Mutational analysis of a minibinder against peptide deformylase

The target is peptide deformylase from Gammaproteobacteria, possibly a single domain of it: MLLNPHITTTSEEMVCGTEGCLSIPDYYADVERYSAITVSALDRESRSIQLEADGFLAIALQHEIDHLNGVLFIDHLSPLKRNIALRKAKRIKRAQYQDWVR

The starting binder has the sequence: SELFYFFLRLLGSFLRGSARYLLLVEFVRQYEEGRSREEIIEVLIKFGKKRGISEKETRRLVKQFFSSMEQLMKFFQ

Here is the predicted structure of the unmutated complex.
Amino acid sequence: MLLNPHITTTSEEMVCGTEGCLSIPDYYADVERYSAITVSALDRESRSIQLEADGFLAIALQHEIDHLNGVLFIDHLSPLKRNIALRKAKRIKRAQYQDWVR
Amino acid sequence: SELFYFFLRLLGSFLRGSARYLLLVEFVRQYEEGRSREEIIEVLIKFGKKRGISEKETRRLVKQFFSSMEQLMKFFQ
Repeated sequence: MLLNPHITTTSEEMVCGTEGCLSIPDYYADVERYSAITVSALDRESRSIQLEADGFLAIALQHEIDHLNGVLFIDHLSPLKRNIALRKAKRIKRAQYQDWVR
Repeated sequence: SELFYFFLRLLGSFLRGSARYLLLVEFVRQYEEGRSREEIIEVLIKFGKKRGISEKETRRLVKQFFSSMEQLMKFFQ
């Protein structure tokens, strides 16, 4: 849908929300995100487009763009919380268990 | 449609807990079927209560689902 998305503007205001990701099931932490953003991207026809977003859409886009750039939500956490998250991810990988049911 | 799958993937990756994700899935189903805003709210309140989500929290989430969908649809027109 959106190709090569990146953020071009951000609000001054930030909001704090609880986030998780599939690679670390059952671990959630509060992360600060901008309350509103503008995203530049290409559409399916390679045309340049801009999306202005606020609310849940803005937060979701920031989360998704971080993933595309190799940034996980745990990278926004304190070193202690990050280590807790990483240890949890290692236990789940060793157990070879998928918690997600469709 | 491709738009609805994109919306679900985008918000689903951000939402915490399986109950809230299931609420999002049900929102998309009702929205795709062309239900009115009021019909969707009523259905999702009942759906969420069965899964431990208060009416107040469901109303908050659904307001954000509508806002996010409307922003996305406006962008792709």

All structures and binding effects described here are computed predictions, and none has been measured.

The first candidate carries the binder mutations Phe6→Thr + Leu15→Tyr + Gln71→Ala. Phe6 rests against target Met1 and Leu2, Leu15 grazes target Phe56, and Gln71 hydrogen-bonds to target Asp54 while touching Leu57. Once these mutations are made, the binder is predicted to grip far more loosely than the starting design, which is retained. No reliable bound arrangement emerges, so the loss cannot be traced to any one contact.

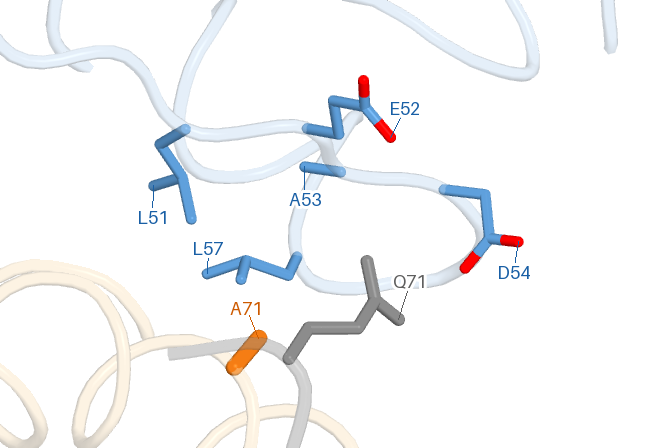
Gln71→Ala, with the old side chain in gray, the new one in orange and target residues, including Asp54 and Leu57, in blue. Each close-up shows one of several predicted models, with close polar atoms joined by dashes; the text counts only contacts that most of the models share.

Glu2→Gln + Ser13→Thr + Ser67→Asp replaces a glutamate lying against target Met1 and two serines, Ser13 brushing target Gly20, His63 and Glu64, and Ser67 brushing target Asp54. The predicted affinity roughly equals that of the starting design, which stays in place. Asp67 brings a like charge near target Asp54 and several contacts with target Phe56 disappear, perhaps offset by binder Phe14 reaching target His63.

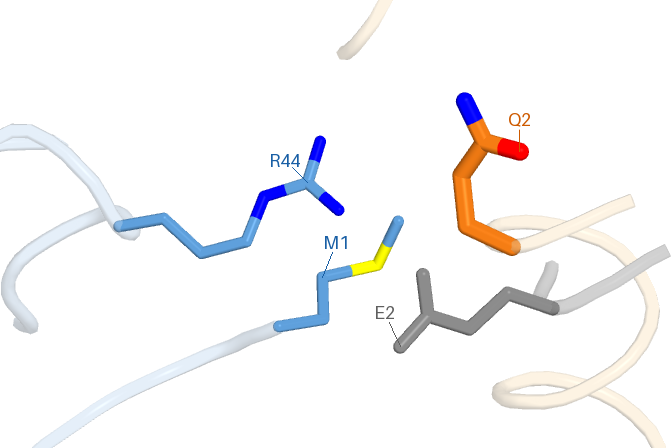
Glu2→Gln beside target Met1 and Arg44.

In Leu10→Phe + Arg16→Met + Leu72→Phe + Phe75→Ile, the original Leu10 sits on a target helix at Ala60, Leu61 and Glu64. Arg16 meets target Thr18 and Tyr28, Leu72 skims target Leu57, and Phe75 covers the target strand from Ile49 to Leu51. In the calculations, this set appears to compromise binding severely, and it is dropped. The binder finds no dependable position, possibly because the new rings crowd the helix.

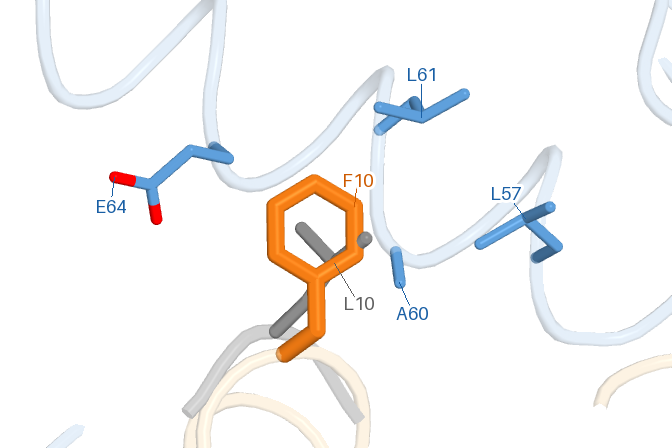
Leu10→Phe with target Leu57, Ala60, Leu61 and Glu64.

Leu15→Phe + Arg20→Ile + Leu61→Ile + Gln64→Glu mostly surrounds target Phe56. Binder Leu15 grazes that residue, Leu61 leans on it, and Gln64 both touches it and hydrogen-bonds to its backbone; Arg20 has no steady partner. Given these mutations, binding is expected to improve, and the candidate becomes the best design so far. Phe15 now lies against target Phe56, binder Glu64 preserves the hydrogen bond, and Ile61 makes only light contact. Binder Leu11 gains target Ala60, although Arg9 loses its salt bridge to target Glu64. The meeting of two aromatic rings is a plausible source of the gain, but it is not tested alone.

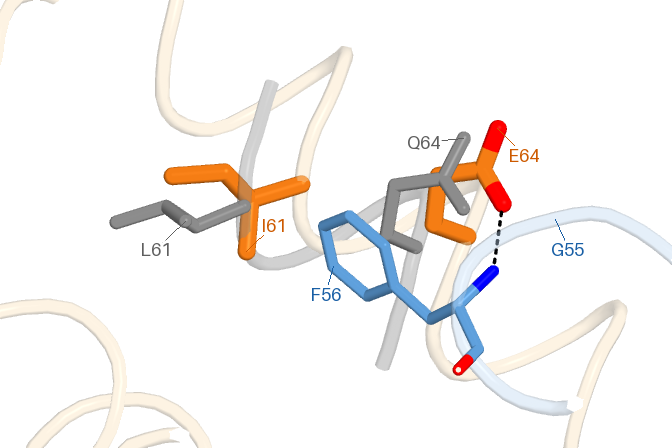
Gln64→Glu + Leu61→Ile near target Gly55 and Phe56.

The next candidate is Glu2→Lys + Ser68→Phe + Leu72→Ile. Glu2 now forms a salt bridge with target Arg44, while Ser68 and Leu72 touch target Leu57, the serine also bonding to its backbone. Evaluated computationally, the combination hurts binding greatly and is discarded. No trustworthy complex is obtained. Phenylalanine cannot supply serine's hydrogen bond and may be too large so near the target backbone.

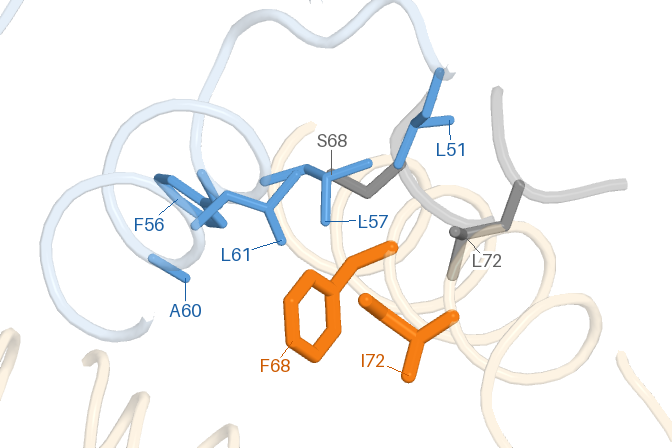
Ser68→Phe + Leu72→Ile around target Phe56, Leu57 and Ala60.

Phe14→Ala + Ala19→Pro + Glu42→Arg removes a ring that contacts target Glu19, Ile59, Ala60 and His63, and changes two residues without steady target contacts. With these mutations made, the binder is predicted to hold the target more tightly than the best design so far, and all three are carried forward. Ala14 still touches target Ala60 and His63, and its backbone now hydrogen-bonds to that of target Gly20. Binder Ser13 gains hydrogen bonds to target His63 and Glu64, and Phe15 reaches target Ile59. The smaller side chain may let the end of the binder's first helix settle closer, although Pro19 and Arg42 could contribute indirectly.

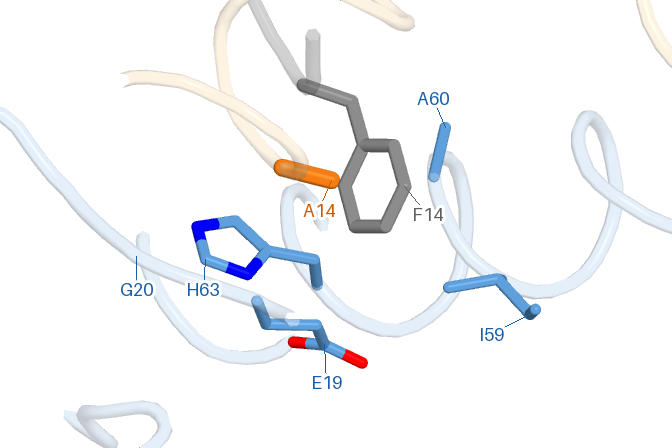
Phe14→Ala among target Glu19, Gly20, Ile59, Ala60 and His63.

Leu10→Asn + Glu64→Phe + Phe75→Arg alters the binder's contacts with the target helix at Ala60, the backbone of target Phe56 and the target strand at Ile49 to Leu51, respectively. The computed affinity trails far behind that of the best design so far, and the candidate is set aside. There is no credible complex to inspect, but swapping two hydrophobic residues for polar ones while removing a hydrogen-bonding group is likely to be costly.

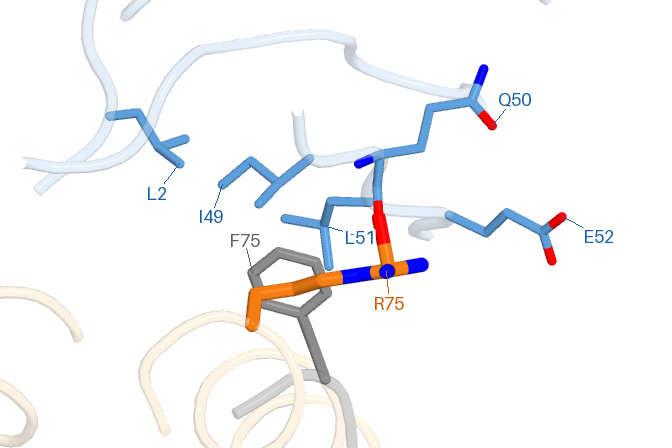
Phe75→Arg alongside target Ile49, Gln50 and Leu51.

In Phe6→Tyr + Leu10→Arg + Glu64→Leu + Leu72→Lys, the outgoing residues touch target Met1, the helix around Ala60, Phe56 and Leu57, in that order. According to the prediction, the set appears to weaken binding sharply, so it is not kept. The binder cannot be placed with confidence, perhaps because two positive charges now face largely nonpolar surface.

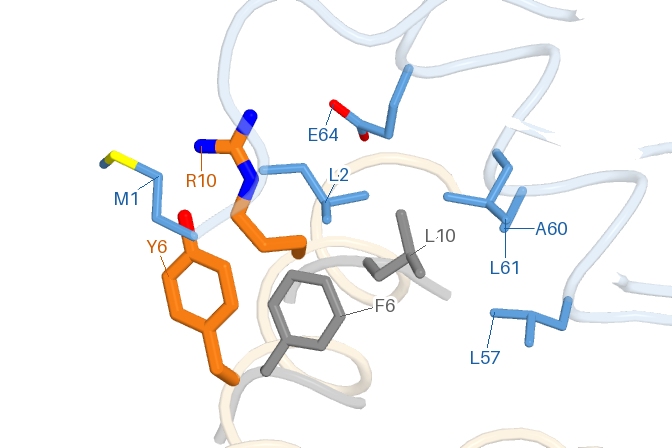
Leu10→Arg + Phe6→Tyr with target Met1, Leu2, Ala60 and Leu61.

Phe15→Ile + Arg60→Val + Glu64→Val changes three neighbours of target Phe56: Phe15 lies against it and target Ile59, Arg60 just reaches it, and Glu64 bonds to its backbone. Given these changes, the expected binding is greatly diminished, and they are rejected. The bound structure is uncertain, though losing both the ring and the polar group could undo this patch.

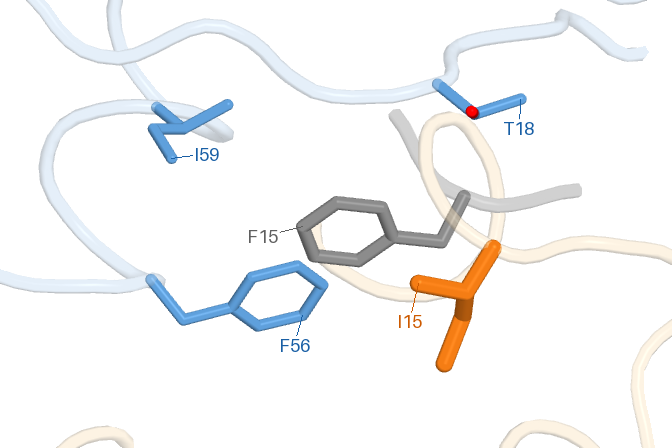
Phe15→Ile near target Thr18, Phe56 and Ile59.

Leu10→Ile + Phe15→Thr + Glu64→Ile + Ser68→Ile replaces residues that line the target helix from Phe56 to Glu64, including those bonded to the backbone of target Phe56 and Leu57. When modelled, this combination harms binding heavily and is abandoned. No convincing placement results. Every incoming side chain branches next to the backbone, which may strain the binder's helices, and isoleucine can make neither hydrogen bond.

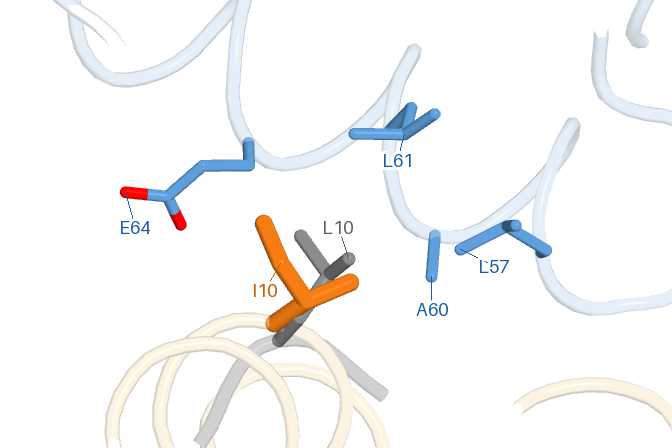
Leu10→Ile facing target Leu57, Ala60, Leu61 and Glu64.

Phe6→Ile + Leu10→Val shortens the side chain on target Met1 and the one on target Ala60, Leu61 and Glu64. After both mutations, the predicted grip is looser than that of the best design so far, and neither is adopted. Ile6 has no lasting contact and Val10 only skims the helix, suggesting that these positions need reach as well as hydrophobicity.

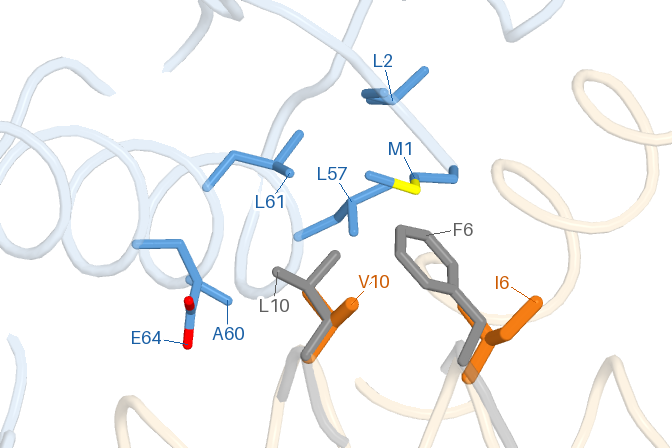
Leu10→Val + Phe6→Ile opposite target Met1, Ala60, Leu61 and Glu64.

Before Leu11→Met + Ala14→Gln + Phe76→Val, Leu11 touches target Ala60, Ala14 meets target Gly20, Ala60 and His63, and Phe76 rests on target Met1. The modelled affinity falls below that of the best design so far, which stands. Met11 shifts to target Phe56 and Leu57, and Val76 loses steady contact. Gln14 keeps the Gly20 bond but leaves His63, and binder Ser13 loses its hydrogen bonds, consistent with there being little room at position 14.

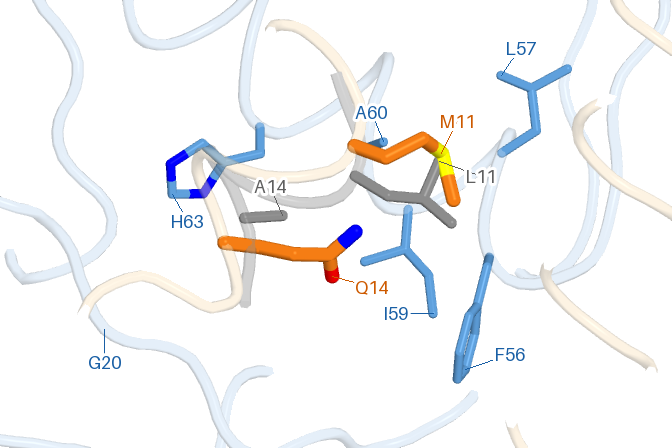
Ala14→Gln + Leu11→Met amid target Gly20, Phe56, Ala60 and His63.

Ser18→Thr + Phe75→Ala changes a loop residue touching target Tyr28 and the ring covering target Ile49 to Leu51. In the calculations, the pair appears to boost binding, giving a new best design so far. Binder Thr18 adds contacts with target Thr18 and Glu19, while Ala75 retains only target Leu51. Binder Phe6 and Phe76 both reach target Leu2, and Arg16 forms a backbone hydrogen bond with target Cys21. The added methyl group may improve the loop's fit, or removing the ring may let neighbours approach; the two effects are not separated.

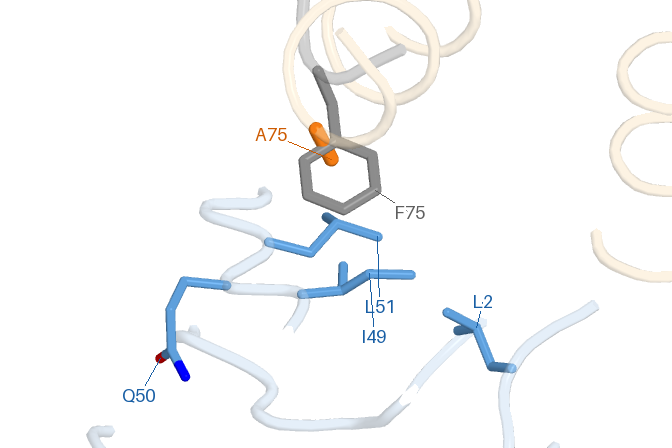
Phe75→Ala beside target Leu2, Ile49, Gln50 and Leu51.

Glu2→Lys + Glu64→Asn replaces the binder's salt-bridge partner for target Arg44 and its hydrogen-bond partner for target Phe56. Given this pair, binding is expected to be essentially unaltered, and the glutamates are retained. Lys2 merely brushes target Met1, so the salt bridge seems dispensable. Asn64 keeps the bond to target Phe56 and also touches Gly55, suggesting that hydrogen bonding matters more here than charge.

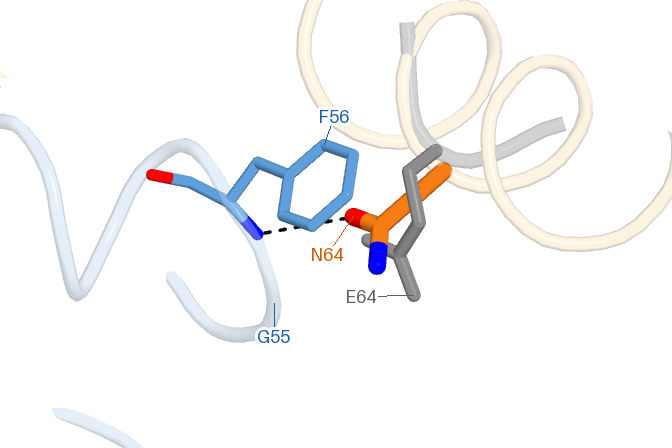
Glu64→Asn next to target Gly55 and Phe56.

In Ser68→Met + Phe76→Glu, the original serine bonds to the backbone of target Leu57, and the phenylalanine contacts target Met1, Leu2 and Ile49. Computed binding is hurt badly by the pair, which is discarded. Met68 touches target Phe56 and Leu57 without the hydrogen bond, Glu76 has no stable partner, and binder Leu10 and Leu11 both lose target Ala60. Methionine may wedge the helices apart, while a carboxylate probably suits the nonpolar patch poorly.

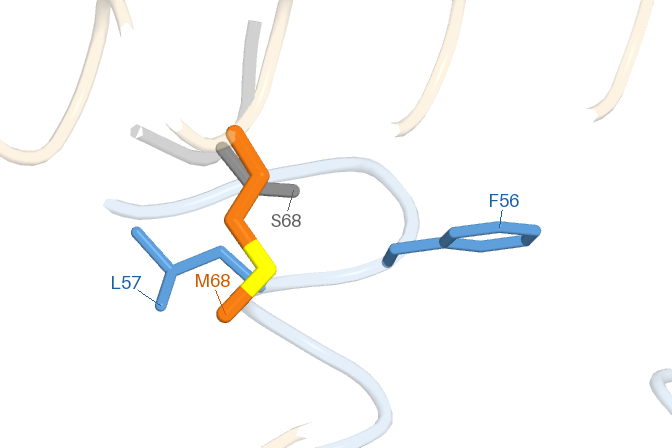
Ser68→Met against target Phe56 and Leu57.

Ala14→Val + Phe15→Leu + Glu64→Arg + Leu72→Tyr involves Ala14 at target Gly20, Ala60 and His63, Phe15 at target Thr18, Phe56 and Ile59, Glu64 at target Phe56, and Leu72 at target Leu57. Once mutated, the binder is predicted to hold on more loosely than the best design so far, and the set is dropped. Val14 and Tyr72 preserve their positions' contacts, but Leu15 retains only target Phe56 and Arg64 lacks the backbone hydrogen bond. These losses, with that of the bond between binder Arg16 and target Cys21, may explain the decline.

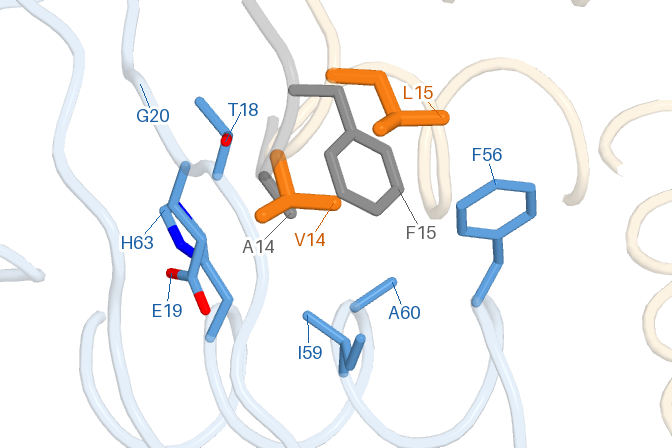
Ala14→Val + Phe15→Leu with target Gly20, Phe56, Ile59 and His63.

Leu10→Ser + Arg16→Asn + Glu64→Leu + Ser68→Phe changes three residues on the target helix, at Ala60, Phe56 and Leu57, together with Arg16, which lies along target Cys21 and Leu22. The predicted affinity lags far behind that of the best design so far, and the mutations are not taken up. Without a reliable complex the role of Asn16 is unclear, particularly as the other three positions have repeatedly figured in large losses.

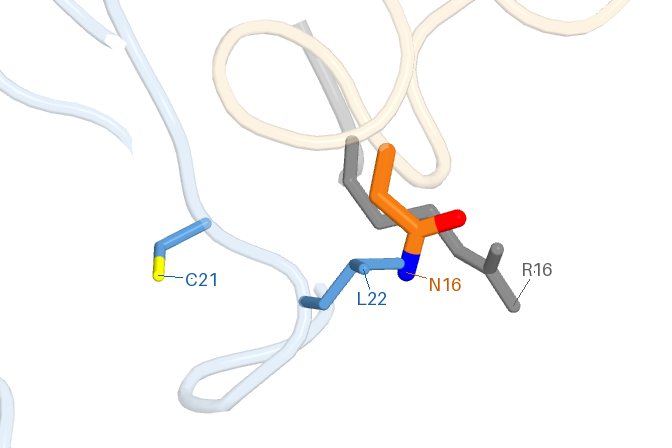
Arg16→Asn by target Cys21 and Leu22.

The best design overall combines Leu15→Phe + Arg20→Ile + Leu61→Ile + Gln64→Glu, then Phe14→Ala + Ala19→Pro + Glu42→Arg, and then Ser18→Thr + Phe75→Ala. It is predicted to bind far better than the starting design, with a confidently modelled interface.

Its sequence is: SELFYFFLRLLGSAFRGTPIYLLLVEFVRQYEEGRSREEIIRVLIKFGKKRGISEKETRRIVKEFFSSMEQLMKAFQ

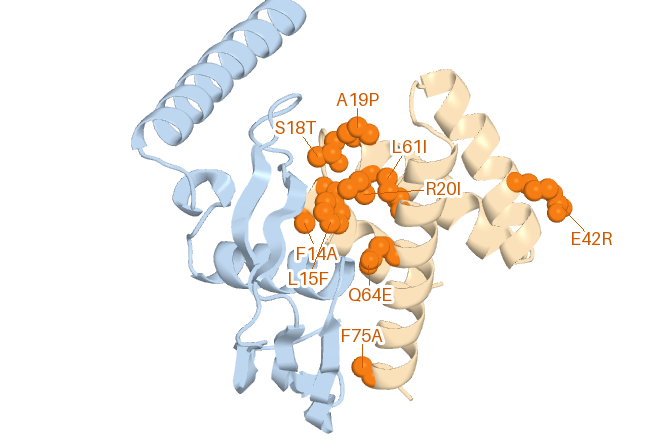
The final complex, with the target in pale blue, the binder in pale orange and side chains that differ from the start as orange spheres.

The predictions favor a binder that covers the target helix from Phe56 to Glu64 with closely fitted hydrophobic side chains, although every preference is inferred from mutations made in groups. On the binder, this means leucine at 10, where even isoleucine and valine accompany losses, and phenylalanine at 15, supported by Leu11, Phe65 and Leu72. Phe6 and Phe76 cover the target's nonpolar amino terminus. Alanine is favored at 14, where the backbone meets target Gly20, and suffices at 75, while threonine suits position 18.

The favored polar residues bond to the target backbone: Ser13, Ser68, Gln71, and glutamate or asparagine at binder position 64. The predictions argue against bulk at 14 or 68, hydrophobic residues or arginine at 64, and shorter or charged replacements for the hydrophobic residues at 10 and 76.